Design review of a minibinder against a Cyclobacteriaceae four helix bundle protein

The site on this Cyclobacteriaceae four helix bundle protein posed a problem of mixed chemistry: its helices presented hydrophobic side chains among lysines and arginines, so a binder had to cover nonpolar surface while accommodating nearby charges. All structures and binding changes described here were computed, and none was confirmed by measurement.

Target sequence: MAKYERFEDLPVWRHAIKIGVRIYQLAESERLAKDYCAKDQLIGSAISISNNIAEGFKYNQNRQFIRFLEIAKGSAGELRSQLFCYSK

Starting binder, 63 residues forming two helices joined by a loop: MSEEQKKRLDEVRRRVVETSEKQDEIFEKLIKNGYKEEDLEKLKKAVKLFQNLIKEAIDVYKQ

Predicted complex (target, then binder):
């Protein structure tokens, strides 16, 4: 925690943001353009990852950061499950 | 945080950066050339790897 002053500087947060951008780009593809529910679910799960990392960091306490990282990990799992649905 | 924990956390951070750089190439291809099934598989693997990296960070913070 002390190494980084802002959540924007965390590598895990930065990577979560990049995942989110990639999910937005997929959601705008011709394959998903007509399925508004699928788009919202993918985007929501991706945004939840970065939001929970940022939220946990703001408490400046390891115990709280762990709690929010667990939530972010769960959101990544949800995103994986949703991606499997659209690959089949 | 112990010196061991600092080293483990730095390793996780390095792997996050490396993963992000490798994935940039995958997503440039998706944007330019349209969506293919193999590119979706790469995205699924990327999210799984990221989930594992989050878990490793949690483990470092827990000791």
């Amino acid at each position: 925690m002390a190494k980084y002053e802002r959540f924007e500087d965390l590598p895990v947060w930065r990577h979560a943001i990049k995942i989110g951008v990639r999910i937005y780009q997929l959601a705008e593809s011709e394959r998903l353009a007509k399925d508004y529910c699928a788009k919202d679910q993918l985007i929501g799960s991706a945004i939840s990852i970065s939001n929970n990392i940022a939220e946990g960091f703001k408490y400046n306490q390891n115990r709280q950061f762990i709690r929010f990282l667990e939530i972010a990990k769960g959101s990544a799992g949800e995103l994986r499950s949703q991606l499997f649905c659209y690959s089949k | 945080m112990s010196e061991e924990q600092k080293k483990r956390l730095d390793e996780v951070r390095r792997r996050v950066v490396e993963t992000s750089e490798k994935q940039d190439e995958i997503f440039e291809k998706l944007i330019k050339n349209g969506y293919k099934e193999e590119d979706l598989e790469k995205l699924k693997k990327a999210v799984k790897l990221f989930q594992n990296l989050i878990k490793e960070a949690i483990d470092v913070y827990k000791q």

Each step made substitutions in the parent sequence, meaning the best binder so far, and was judged against it.

1. F27Q, L43Y and K55E changed binder residues that lay against target R22, L83 and K73, respectively. The combination was predicted to make the binder far less potent and was dropped. No reliable pose emerged, so lost aromatic packing, crowding and charge reversal could not be told apart as causes.

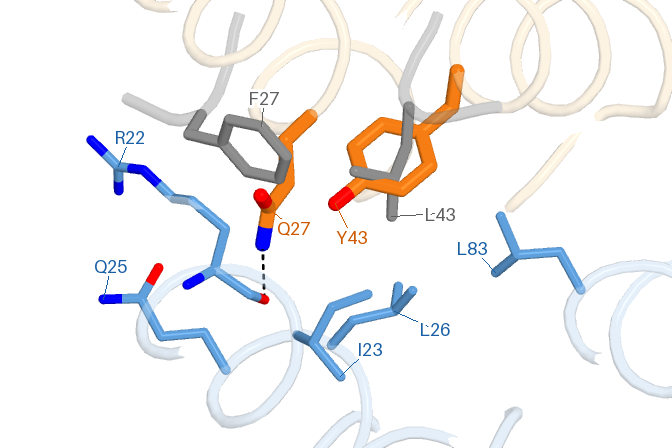
L43Y and F27Q near target R22, I23, Q25, L26 and L83, with old side chains gray, new ones orange and target residues blue. The close-ups each come from a single predicted structure, whose polar contacts are dashed; the description keeps to bonds found in a majority of the models.

2. K48D replaced a helix 2 lysine that rested against the like-charged target R80. The computed result was essentially no change in affinity, and the parent sequence stayed. The aspartate formed a salt bridge with R80, whose benefit may have been offset by the cost of shedding water.

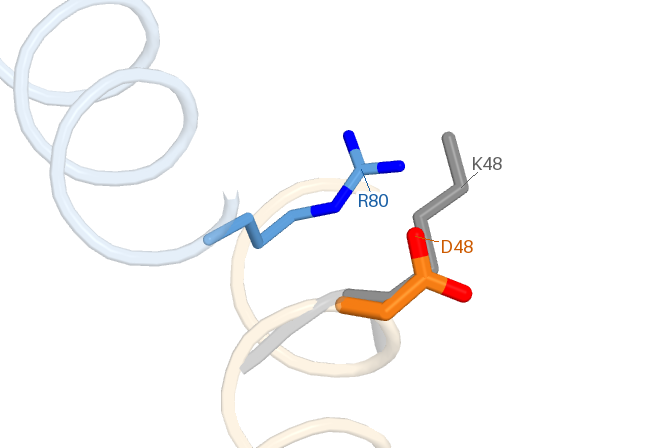
K48D beside target R80.

3. L40Q and I54T put polar groups on helix 2, where L40 had touched target S87 and I54 had touched target L69 and K73. The variant showed greatly reduced predicted binding and was discarded. It could not be placed with confidence; loss of hydrophobic packing was plausible, but neither substitution was isolated.

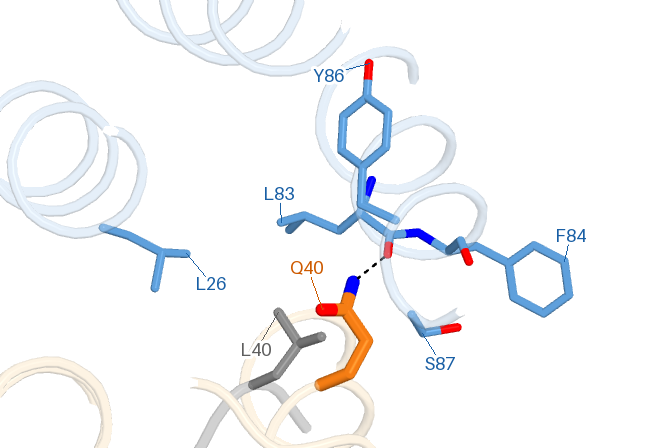
L40Q among target L26, L83, F84, Y86 and S87.

4. A57Q lengthened a helix 2 residue that only grazed target L69. For predicted binding it was beneficial, and it entered the parent sequence. The glutamine reached target V12, probably covering surface that alanine had left open. Elsewhere, binder D24 lost its salt bridge to target K18.

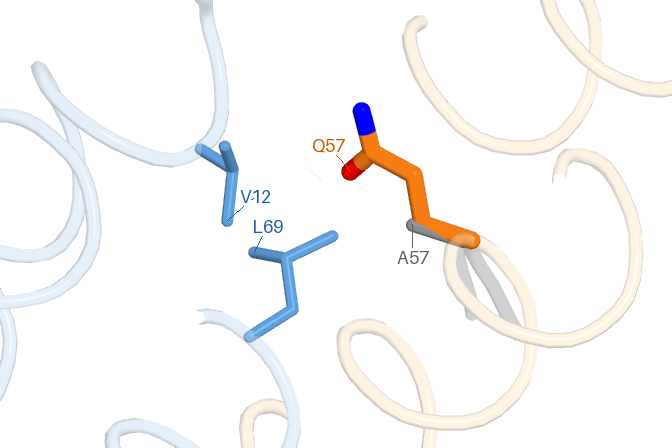
A57Q with target V12 and L69.

5. R13Q and K44I replaced an arginine lying on target P11 and a lysine that contacted target L83 and F84 and hydrogen-bonded to S87. The pair was expected to leave the binder about equally potent and was not kept. Both new residues preserved the packing, while the S87 bond disappeared. Gains elsewhere, including a hydrogen bond from binder Q51 to target R80, may have compensated.

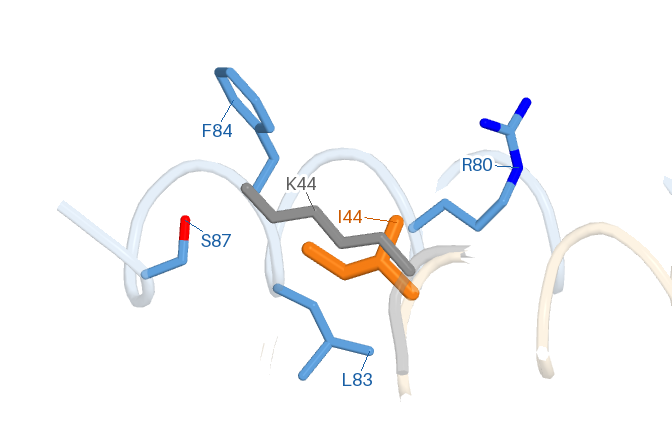
K44I near target R80, L83, F84 and S87.

6. L30K put a charge on helix 1 where leucine had touched target L26. Modelled affinity was effectively unchanged, and leucine was retained. The lysine found no stable partner, while binder D24 regained its salt bridge to target K18. The leucine's contact therefore seemed dispensable or readily offset.

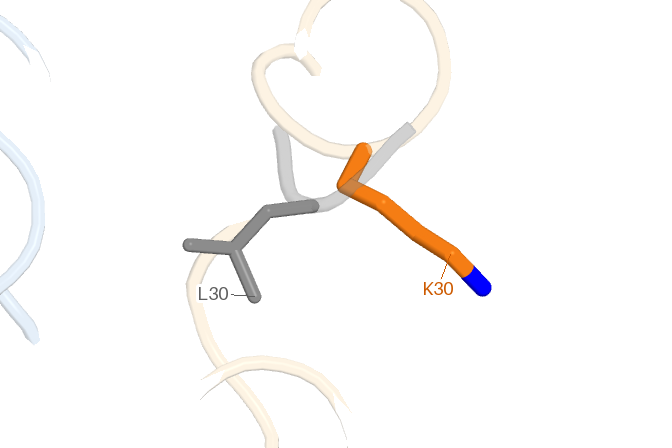
L30K, with the old binder overlaid on the new pose and no target residue near enough to draw.

7. T19Q, D24E and F27D altered helix 1, where T19 had touched target H15, D24 had paired with target R22, and F27 had covered target R22 and I23. The variant showed reduced binding in the prediction and was set aside. Q19 only brushed H15, E24 paired with target K18 instead, and D27 kept R22 but lost I23. Either the shifted salt bridge or the missing ring could have contributed.

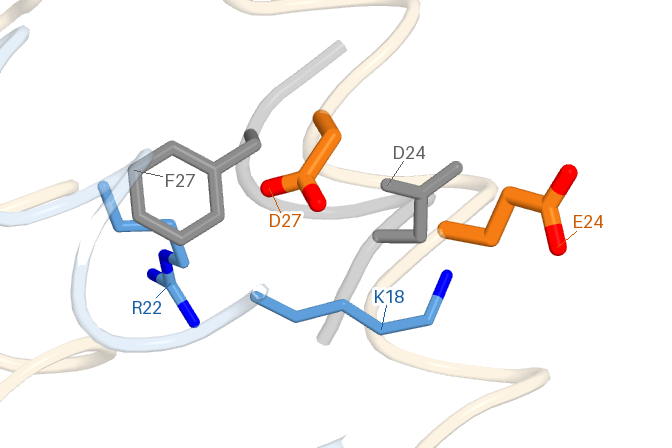
F27D and D24E with target K18 and R22, the old binder overlaid on the new pose.

8. D24Q removed the charge that had paired with target R22. It was detrimental to predicted binding, so aspartate stayed. The glutamine made only marginal contact with target K18 and R22. The R22 salt bridge thus appeared to matter, consistent with its loss in step 7.

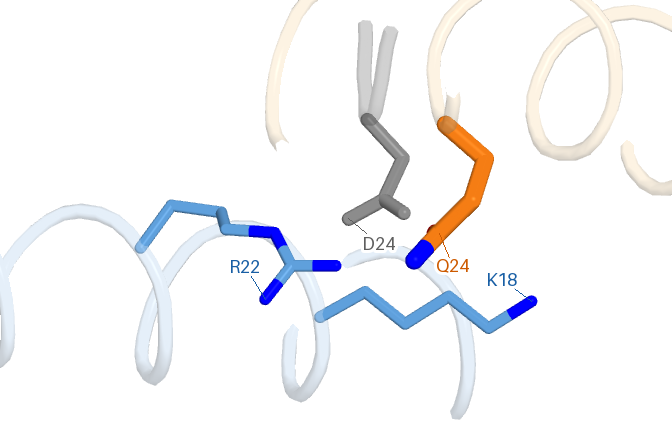
D24Q beside target K18 and R22.

9. D10E, L40I and Q51E were made together. D10 had lacked a steady contact, L40 had touched target L83 and Y86, and Q51 had met target K73 and A76, hydrogen-bonding to the K73 backbone. The set was predicted to render the binder more potent and was carried forward. E10 and E51 formed salt bridges with target K3 and R80, respectively, and I40 contacted target R31, L83 and S87. Better charge matching was a likely reason, though no single substitution could be credited.

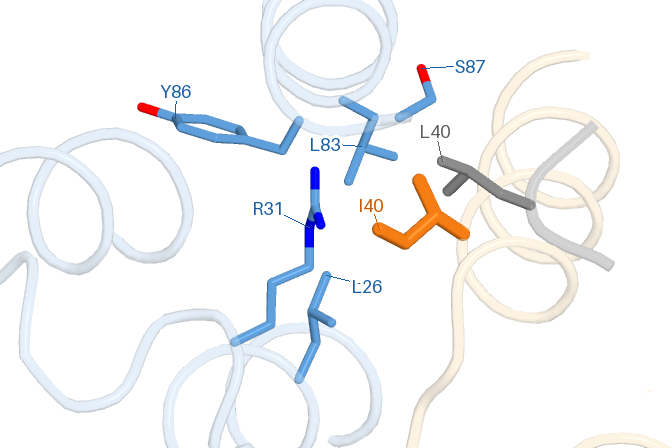
L40I among target L26, R31, L83, Y86 and S87.

10. T19S and Y35I changed a helix 1 threonine that skimmed target H15 and a loop tyrosine resting on target L26 and S29. The calculation gave a gain in affinity, and both joined the parent sequence. S19 remained peripheral, while I35 lay against target L26 and Y86. Binder Q23 and F27 gained packing as S20 and D24 lost polar contacts, suggesting that the pair let helix 1 settle more snugly.

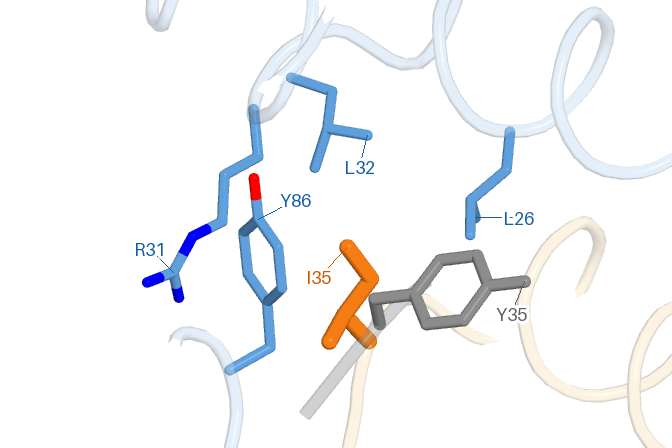
Y35I with target L26, R31, L32 and Y86, the old binder overlaid on the new pose.

11. K48R, I54Q and K55R changed helix 2, where K48 had adjoined target R80, I54 had met target L69 and K73, and K55 had also touched K73. The variant showed sharply reduced computed binding and was rejected. No dependable pose was found. Since both arginines conserved charge, the polar residue at position 54 was the likeliest cause, though unproven.

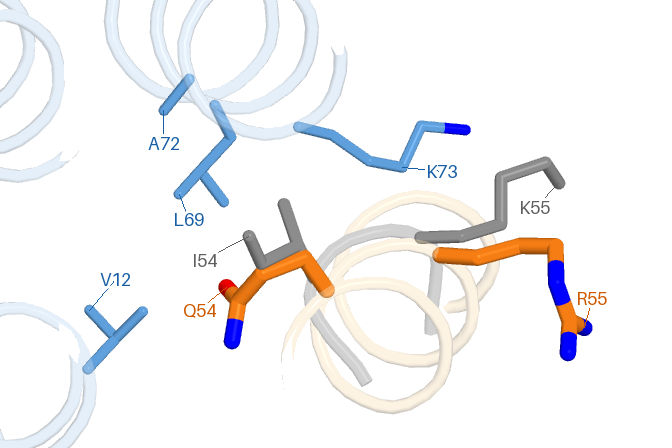
I54Q and K55R near target V12, L69, A72 and K73.

12. Q23N, E51F and I58V replaced a glutamine on target H15 and I19, a glutamate that touched target A76 and G77 and paired with R80, and an isoleucine on target L69 and E70. Together they were strongly detrimental to modelled binding and were dropped. N23 hydrogen-bonded to H15 but lost I19, F51 added target K73 but lost the salt bridge, and V58 kept its partners. The missing charge pair and shorter side chains may each have cost something.

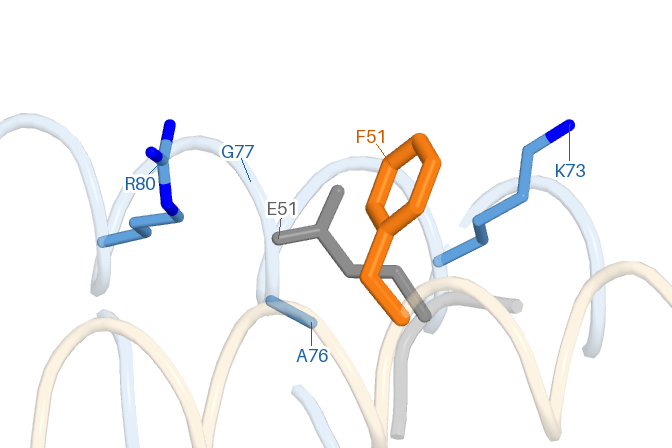
E51F with target K73, A76, G77 and R80.

13. I35V, E37W and K62H affected both ends of the interface. I35 had touched target L26 and Y86; E37 had met target S87 and K88, bonding to the latter's backbone; K62 had touched target I66 and paired with E70. The binder was predicted to become less potent, and the parent sequence stood. V35 scarcely reached its neighbours, W37 lost the hydrogen bond and H62 lost the salt bridge, any of which might have been responsible.

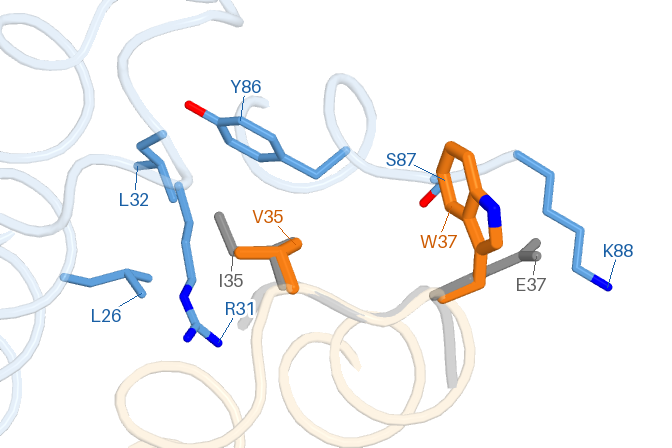
I35V and E37W near target L26, R31, L32, Y86, S87 and K88.

14. F27Y and Q57H replaced the ring on target R22 and I23 and the glutamine on target V12. The prediction was a large loss in affinity, and neither was kept. H57 retained V12 and added target L69, but Y27 shifted to target V21 and Q25, and binder D24 and E28 lost their salt bridges to R22. The added hydroxyl may have displaced helix 1, although H57 could not be excluded.

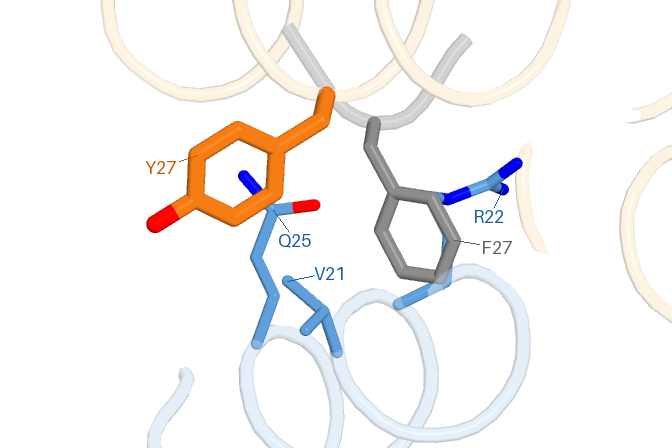
F27Y with target V21, R22 and Q25, the old binder overlaid on the new pose.

15. E37D shortened the helix 2 acid that touched target S87 and K88 and hydrogen-bonded to the K88 backbone. The variant showed practically unchanged predicted binding and was not adopted. Aspartate lost S87 but preserved the hydrogen bond, which perhaps mattered more than length.

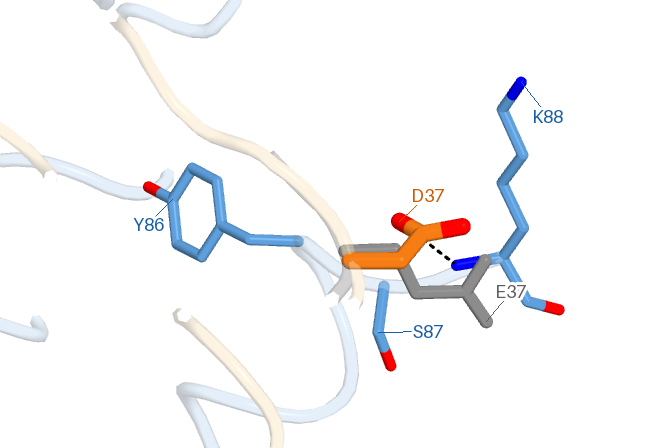
E37D beside target Y86, S87 and K88.

16. I54R introduced a long, charged side chain where isoleucine had lain against target L69 and K73. It was severely detrimental to predicted binding and was discarded. No credible pose remained. Together with the threonine and glutamine variants, this isolated change suggested that position 54 needed a hydrophobic residue; repulsion from K73 may have added to the penalty.

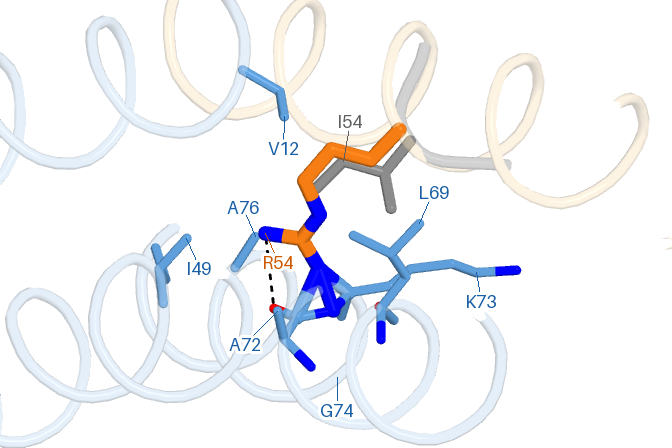
I54R among target V12, I49, L69, A72, K73, G74 and A76.

The best design came from step 10 and carried D10E, T19S, Y35I, L40I, Q51E and A57Q. It was predicted to bind far better than the starting design, with a confidently modelled interface.

Final sequence: MSEEQKKRLEEVRRRVVESSEKQDEIFEKLIKNGIKEEDIEKLKKAVKLFENLIKEQIDVYKQ

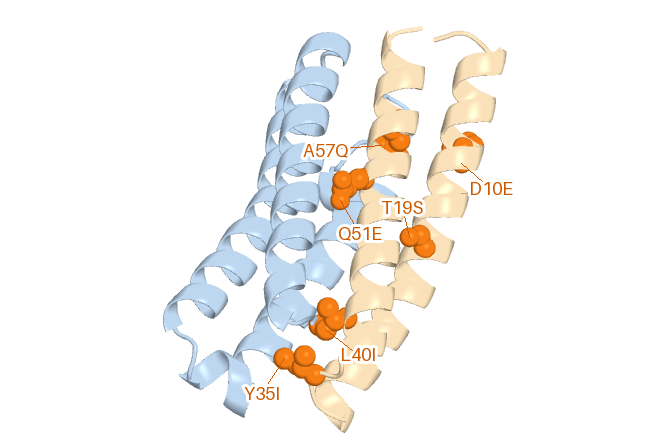
The final complex, with the target pale blue, the binder pale orange and side chains that differ from the start as orange spheres.

Overall, the predictions favored a hydrophobic centre bordered by acids. Binder I54, on target L69 and K73, had the clearest need for a nonpolar side chain. Binder F50 and Y61 made broad aromatic contacts but were never varied, and support for F27, I35 and I40 came only from combined substitutions. Among binder charges, the predictions favored D24 facing target R22 and, less directly, E51 facing target R80. Either acid served at position 37, while an acid at 48 brought no evident gain. Glutamine at 57, reaching target V12, was preferred to alanine. The changes to avoid were polar or charged residues at 54, loss of the charge at 24 and, more tentatively, any added polarity at 27, even a tyrosine hydroxyl.